Mutations in a nanobody designed against a DUF1330 domain-containing protein

Target, the DUF1330 domain-containing protein from Pelistega ratti: MAAYIVMHIEVSNPAQYEQYKVLSSLAMKAHDAKILVRGGEEIVLEGESLKRTVIMEFPSVKAAQSFYHSSQYRRARNVREGAAKVDMCIIQGI

Starting nanobody, numbered sequentially along its chain: EVQLQASGGGLVQAGGSLRLSCAASGSISGDSLLAWYRQSPGKERELVAKSFDGYTSYADSVKGRFTISNDAAKNTVDLQMNSLKPEDTAVYYCNAFYVYTLDGVLYAVDVWGQGTQVTVSS

This is the structural model for those sequences.
């Protein structure tokens, strides 16, 4: 059963966030993250903007956890610190 | 900028073997992701094999038959293809993705080689 990482990101330091994106791109490729959405255009239908949205598909919850806790993504997360407010979760697909 | 050169393609009978090689024109950092892709006529390019940080990954259609390896001393990434099938007929491309630092700034590089034709006759 596929699992998904869903992120909503409010960027406060764009230059620093771009550095995170360099490292996160490597981590995503290394861990077979299937990128479904990466900062695509948002059309707000109800409520407020979710800002920047990233959605990645993984073959399982365990695979998504392994990506999040990997040395490659940990390095990316360290670079992101202070540059953005991030809400991020793993959601089990059907 | 690093350039990639793929070689080793050719015509081979089903059940045969080929070894593809991808040579890099310059140094690639230690955290480079190295991959082989293929594209058959009328189909999209697909990942065949990749290597990163001692980990390898393969498409289901080639598992147990193909092996990716790299030789840091020669700056090459190779694809050993055994038990070849007509369905493996495609143009094979090598790819490197890596990150480097210049003056404290990180940059991503995504480099593609020219393809090499593999044709497997039945």
């Amino acid at each position: 059963m596929a699992a998904y990482i869903v992120m909503h990101i409010e960027v406060s330091n764009p230059a620093q966030y771009e550095q995170y994106k360099v490292l996160s791109s490597l981590a995503m490729k290394a861990h077979d993250a299937k990128i479904l959405v990466r900062g695509g255009e948002e059309i707000v239908l109800e409520g407020e903007s979710l800002k920047r949205t990233v959605i990645m598909e993984f073959p399982s919850v365990k695979a998504a956890q392994s990506f999040y806790h990997s040395s490659q993504y940990r390095r990316a997360r360290n670079v992101r610190e202070g540059a953005a407010k991030v809400d991020m979760c793993i959601i089990q697909g059907i | 900028e690093v350039q990639l050169q793929a070689s080793g393609g050719g015509l081979v009978q089903a059940g045969g073997s080929l070894r593809l090689s991808c040579a890099a024109s310059g140094s690639i950092s230690g955290d480079s992701l190295l991959a082989w892709y293929r594209q058959s006529p009328g189909k999209e390019r697909e990942l065949v094999a990749k290597s990163f940080d001692g980990y390898t990954s393969y498409a289901d259609s080639v598992k147990g038959r193909f092996t990716i390896s790299n030789d840091a001393a020669k700056n090459t990434v190779d694809l050993q293809m055994n038990s070849l099938k007509p369905e493996d007929t495609a143009v094979y491309y090598c790819n490197a993705f890596y990150v480097y630092t210049l003056d404290g700034v990180l940059y991503a590089v995504d480099v593609w080689g020219q393809g090499t034709q593999v044709t497997v006759s039945s």

All structures and outcomes described here were computed rather than measured.

The predicted effect of F97M+V99Y on binding, judged against the starting design, was a large reduction. In the binder's CDR3, F97 had rested against target S25, L26 and K29, and V99 against target V22 and L26. The variant could not be placed reliably on the target, so its contacts were unknown. Losing the ring at 97 or adding bulk at 99 may have disturbed the fit to this helical surface.

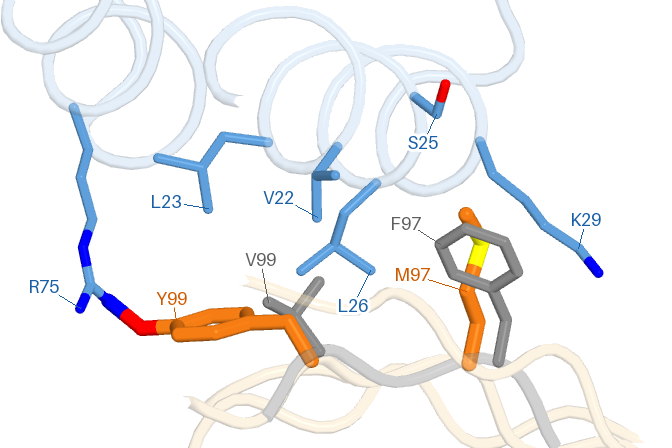
F97M+V99Y near target V22, L26 and K29, with old side chains in gray, new ones in orange and target residues in blue. Here and below, any dashes link polar atoms that lie close in one sampled model; only those that persist from model to model count as bonds in the text.

The L33V+D53E variant was predicted to bind more strongly than the starting design. In CDR1, the smaller V33 preserved leucine's contacts with target K29 and A30. In CDR2, D53 had only grazed target Q72, whereas E53, longer by a methylene, formed a hydrogen bond with it. Binder F52 lost contact with target L26. The added reach plausibly helped, although neither mutation was tested alone. Both were carried forward.

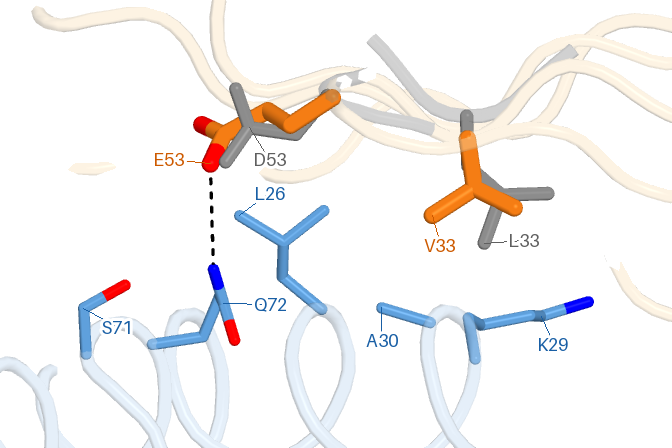
L33V+D53E with target K29, A30 and Q72.

D31M+V33E+K50T was predicted to be strongly unfavorable relative to the best design so far. Binder D31 had touched target L26 and formed a salt bridge with R75. Binder K50 had paired with target D32 and hydrogen-bonded to the backbone of K29 and H31. The mutations removed both charges and put a carboxylate in place of V33, beside target K29 and A30. No dependable complex emerged, and any of these changes could have been responsible.

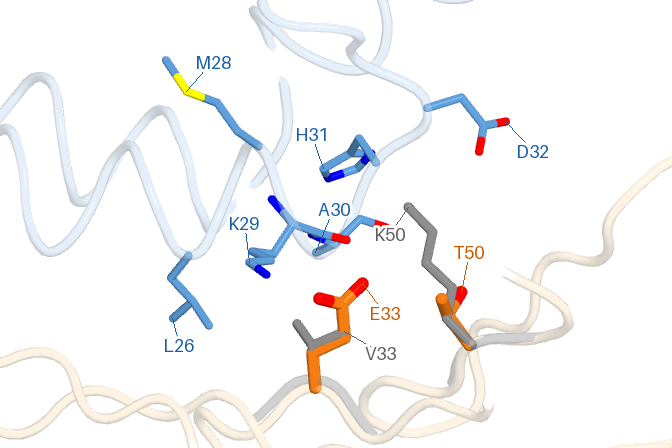
V33E and K50T laid onto the earlier design's pose, near target K29, A30, H31 and D32.

The computed effect of V33A+F97W, against the best design so far, was a large reduction in binding. Binder A33 only brushed target L26 and K29, giving up valine's close fit against K29 and A30, while W97 met the same target residues as phenylalanine. New CDR2 contacts with target L26, H31 and S71 did not compensate. Alanine may have been too small for its site, or the indole too large for its own.

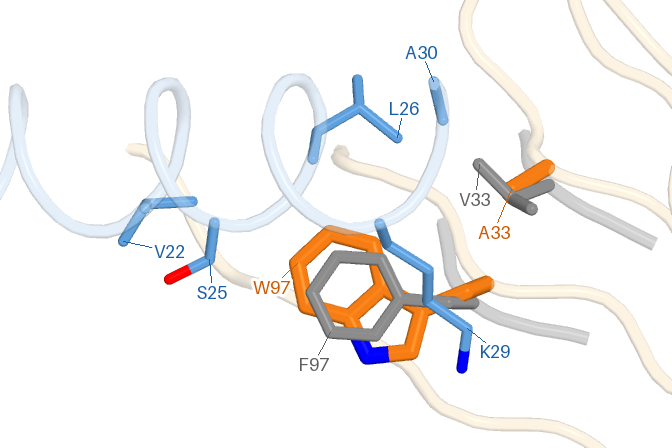
V33A+F97W with target S25, L26, K29 and A30.

The V33T+Y55M+Y107R variant was predicted to be a weaker binder than the best design so far. Threonine resembles valine in shape but replaces a methyl with a hydroxyl, and binder T33 made only glancing contact with target L26, K29 and A30. Binder position 55 had no persistent contact before or after, and position 107 still just skimmed target V22. This suggested, without isolating the cause, that position 33 preferred a nonpolar side chain.

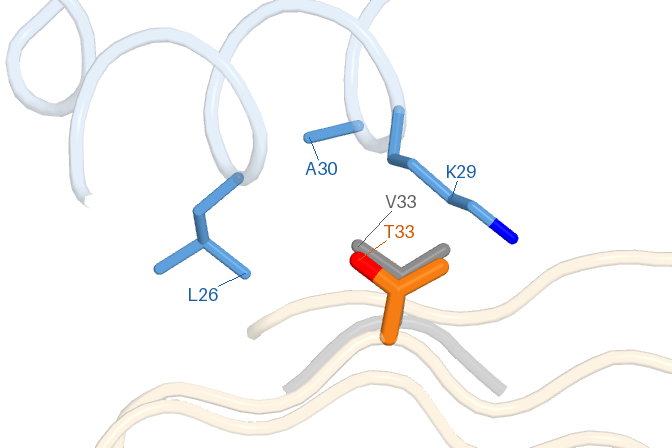
V33T with target L26, K29 and A30.

Y55F+S57D had essentially no predicted effect relative to the best design so far and was not retained. Binder position 55 had no lasting target contact with either ring, and D57 lost serine's marginal contact with target D32. Binder Y37 gained a hydrogen bond to target K29, while K50 lost its bond to that residue's backbone. Both mutated positions appeared peripheral.

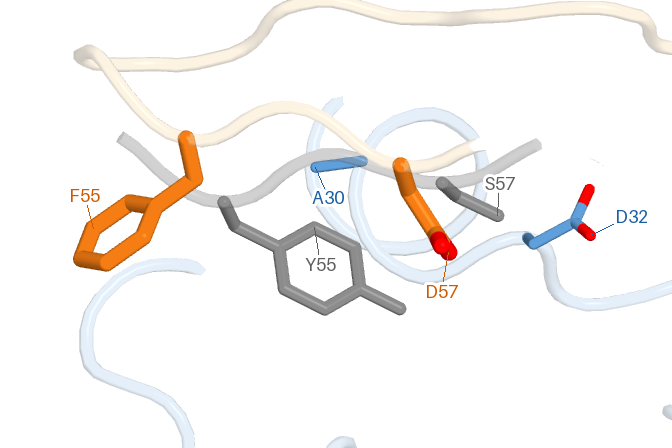
Y55F+S57D with target A30 and D32.

For V33F+F97Y+L106R, the modelled effect on binding was a large reduction from the best design so far. Each new side chain kept its predecessor's partners, including the hydrogen bond from the backbone of binder 106 to target Q19. Elsewhere, binder V99 lost target L26 and K50 lost the K29 backbone, although E53 gained a salt bridge with R75. The contacts explained the size of the loss poorly; crowding, or a charge beside the nonpolar target V22 and L23, may have contributed.

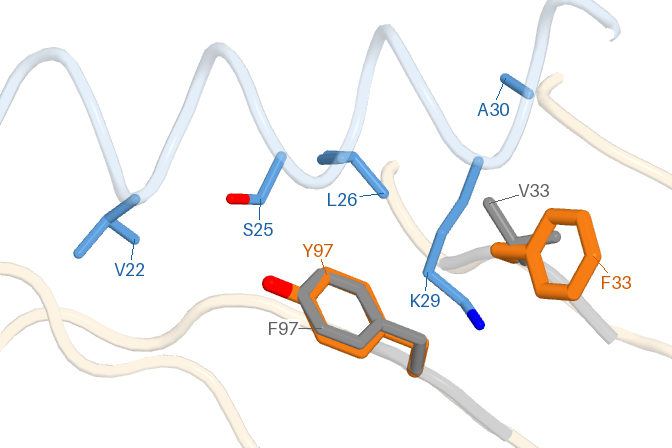
V33F and F97Y with target S25, L26, K29 and A30.

The F52V+V105L variant was predicted to be a stronger binder than the best design so far. In CDR3, L105 settled against target Q19, which the shorter valine had scarcely reached. In CDR2, V52 kept phenylalanine's contact with target A30 but not with Q72, and binder E53 lost its hydrogen bond to Q72. Leucine's reach may have outweighed these losses, or the smaller residue at 52 may have eased the fit. Both mutations were carried forward.

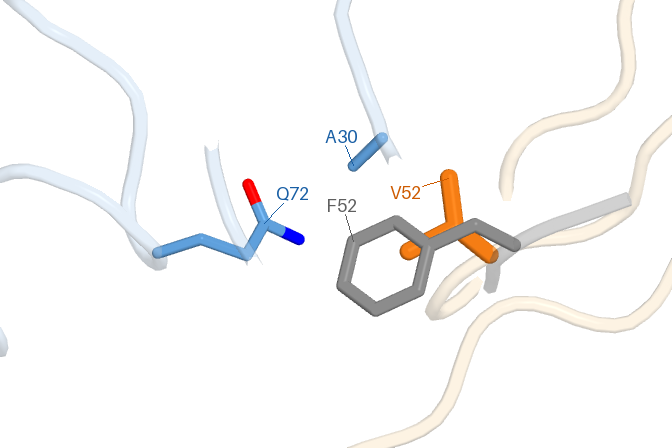
F52V with target A30 and Q72.

D31V+V109Y was computed to be unfavorable compared with the best design so far. Binder D31 had formed a salt bridge with target R75, whereas V31 made no consistent contact, and neither residue at 109 engaged the target. Binder S32 gained contact with target L26, and D110 a salt bridge with K29. Giving up the R75 interaction without replacing it was a plausible cause, though an indirect effect of Y109 could not be excluded.

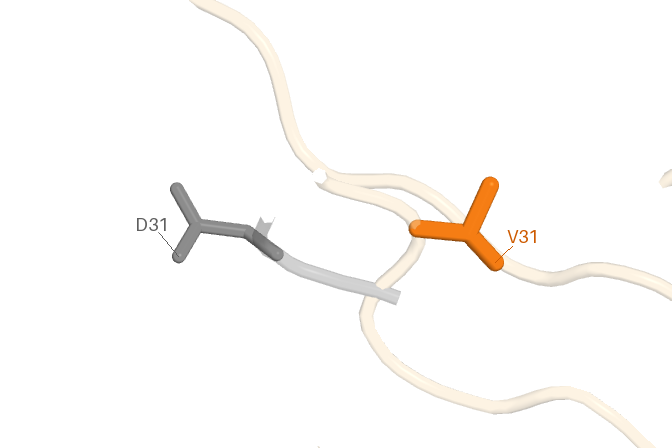
D31V, with the old binder laid onto the new pose and no target residue close enough to be drawn.

The predicted effect of V33I+L106P, judged against the best design so far, was a reduction in binding. Binder I33 added target L26 to valine's contacts. P106 lay against target Q19 and V22 but lost L23 and the backbone hydrogen bond to Q19, which proline, lacking an amide hydrogen, could not donate. Hydrogen bonds from binder K50 to the target A30 backbone and from N95 to K29 also disappeared. New CDR2 contacts evidently did not offset these losses.

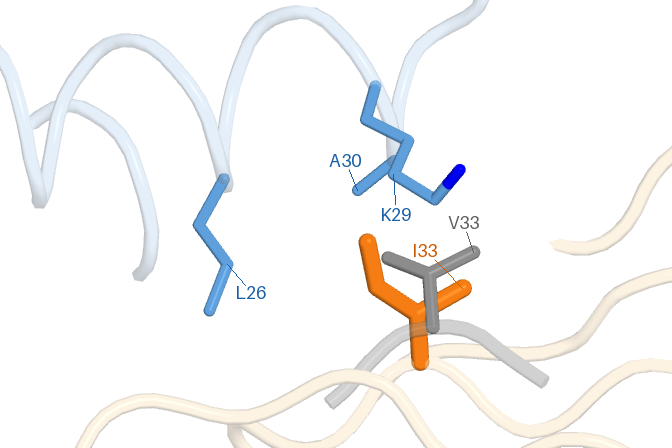
V33I with target L26, K29 and A30.

The S32D+L106V variant was expected to bind more weakly than the best design so far. Binder position 32 lost its faint contact with target L26. V106 retained leucine's contacts with target Q19, V22 and L23, but binder V99 lost V22, and the K50 bond to A30 and the N95 bond to K29 were absent. The shorter side chain may have seated CDR3 differently, although the contacts at the mutated sites offered little explanation.

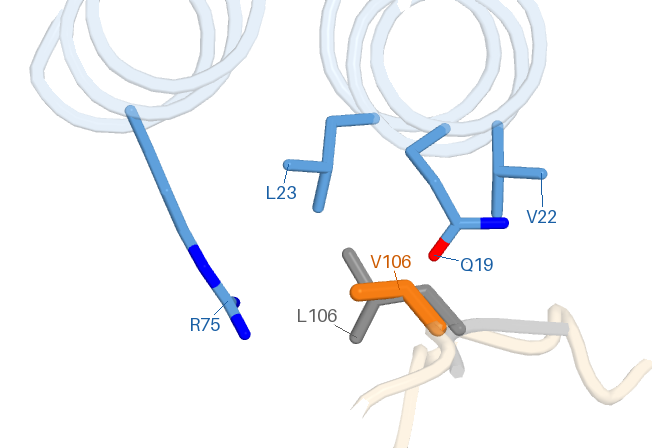
L106V with target Q19, V22 and L23.

F97H+L105I was unfavorable in the prediction, relative to the best design so far. The smaller, more polar binder H97 kept target L26 and K29 but lost S25, and I105, branched closer to the backbone than leucine, hardly reached target Q19. Binder V33 and N95 also lost their interactions with target K29. Both mutations seemed to thin the coverage that CDR3 provided.

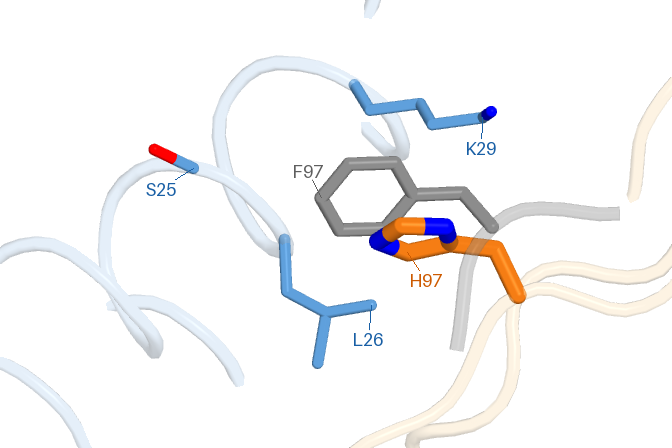
F97H with target S25, L26 and K29.

The computed effect of N95P+L105F was a large reduction in binding from the best design so far. Binder N95 had hydrogen-bonded to target K29, which proline's side chain could not do, while F105 stayed against target Q19. Binder V33 lost target K29, F97 lost S25, and K50 lost the A30 backbone. Proline may also have distorted the strand leading into CDR3, but its effect was not separated from that of F105.

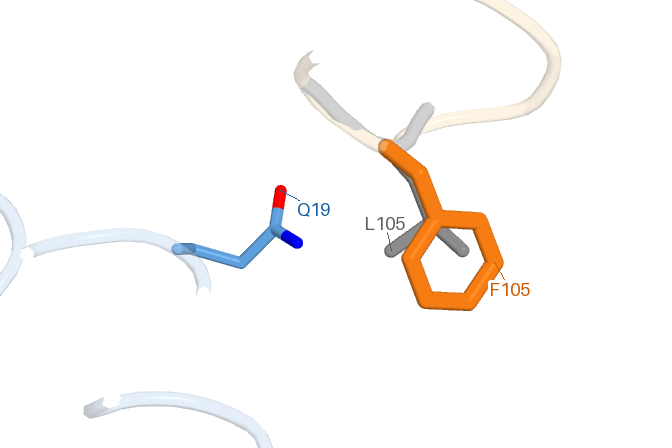
L105F with target Q19.

The V33E+Y55W variant was predicted to be a far weaker binder than the best design so far. Binder V33 had sat against target K29 and A30, with Y55 only skirting A30, and the variant yielded no trustworthy complex. The earlier design containing E33 had behaved likewise. Despite the nearby target lysine, burying a carboxylate here was probably costly, although both designs carried other mutations.

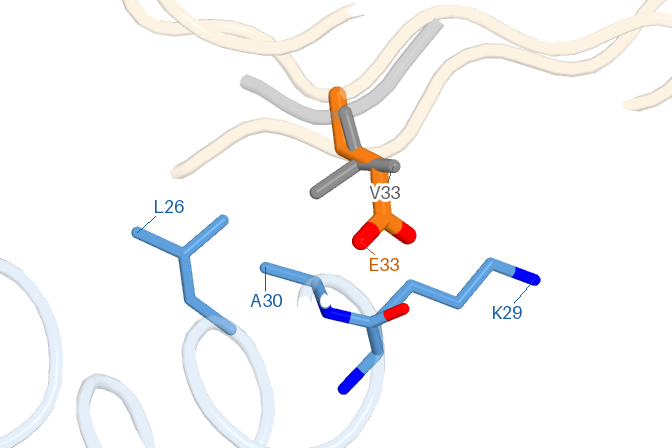
V33E laid onto the earlier design's pose, near target L26, K29 and A30.

D31Y+V99W+L106Y was modelled as strongly unfavorable against the best design so far. Binder Y31 replaced the salt bridge to target R75 with simple contact. W99 lost target V22, kept L26 and reached L23 and R75, while Y106 retained leucine's interactions and extended to target V79. Wider contact thus did not mean better predicted binding. The large rings may have fitted poorly, and R75 had lost its acidic partner.

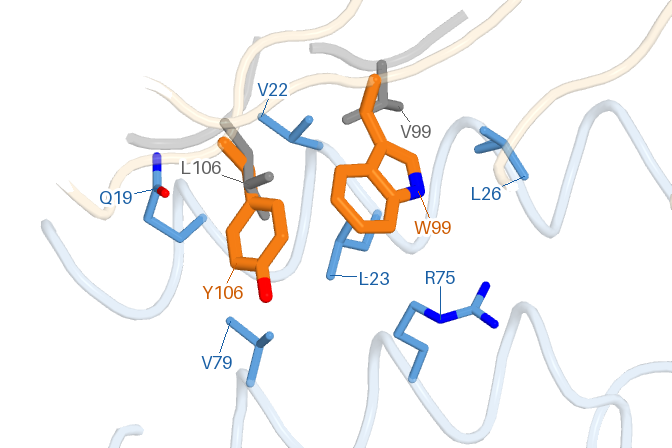
V99W and L106Y with target V22, L23, L26, R75 and V79.

The predicted effect of S29P+G30S+D31V on binding, judged against the best design so far, was an improvement. Binder positions 29 and 30 made no stable target contact before or after. V31 rested against target R75, and binder E53 took over the salt bridge to R75 while regaining its hydrogen bond to Q72, which V52 now also touched. D31V had been unfavorable alongside V109Y, so its value may have depended on context. Proline and serine, both less flexible than the residues they replaced, perhaps positioned CDR1 more suitably. All three mutations were retained.

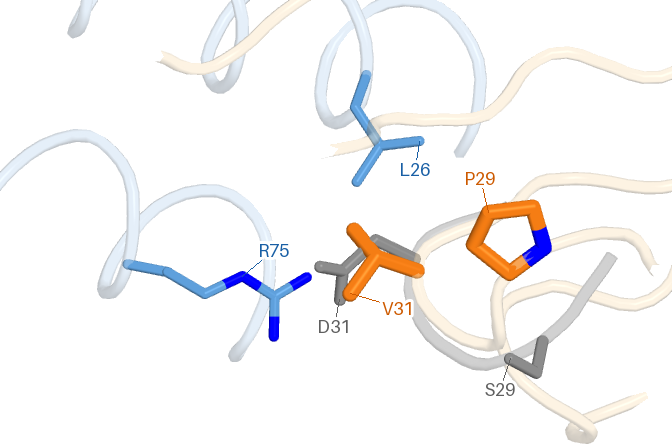
S29P and D31V with target L26 and R75.

This design, carrying S29P+G30S+D31V+L33V+F52V+D53E+V105L, was the best overall. Its interface was modelled with confidence, and its predicted binding far exceeded that of the starting nanobody.

Final sequence: EVQLQASGGGLVQAGGSLRLSCAASGSIPSVSVLAWYRQSPGKERELVAKSVEGYTSYADSVKGRFTISNDAAKNTVDLQMNSLKPEDTAVYYCNAFYVYTLDGLLYAVDVWGQGTQVTVSS

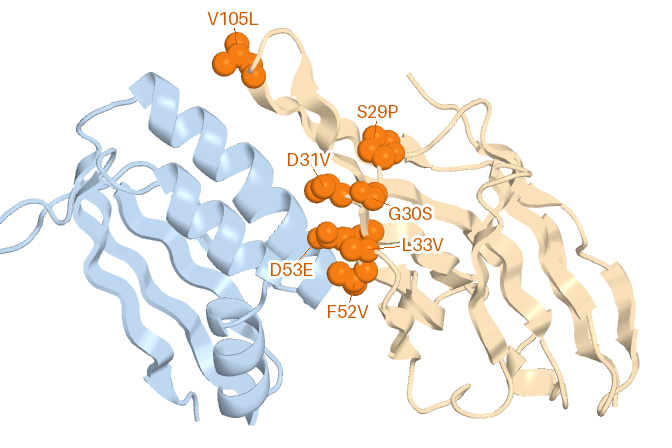
The whole final complex, with the target in pale blue, the binder in pale orange and side chains that differ from the start as orange spheres.

Overall, the predictions favored nonpolar side chains of moderate size along the target surface from Q19 to A30. These were binder L105 at Q19, L106 at V22 and L23 with its backbone bonded to Q19, V99 at V22, L23 and L26, F97 at S25, L26 and K29, V33 at K29 and A30, and V52 at A30 and Q72. Around them, the favored design supplied complementary polar partners: binder K50 for target D32 and the A30 backbone, N95 and D110 for target K29, and E53 for target Q72 and R75, with V31 alongside R75.

The predictions disfavored designs with polar, very small or bulkier residues in place of binder V33, large aromatics at 99, proline at 95, or any tested replacement of F97 or L106. Because mutations were always made in combination, these preferences remained inferences about individual positions.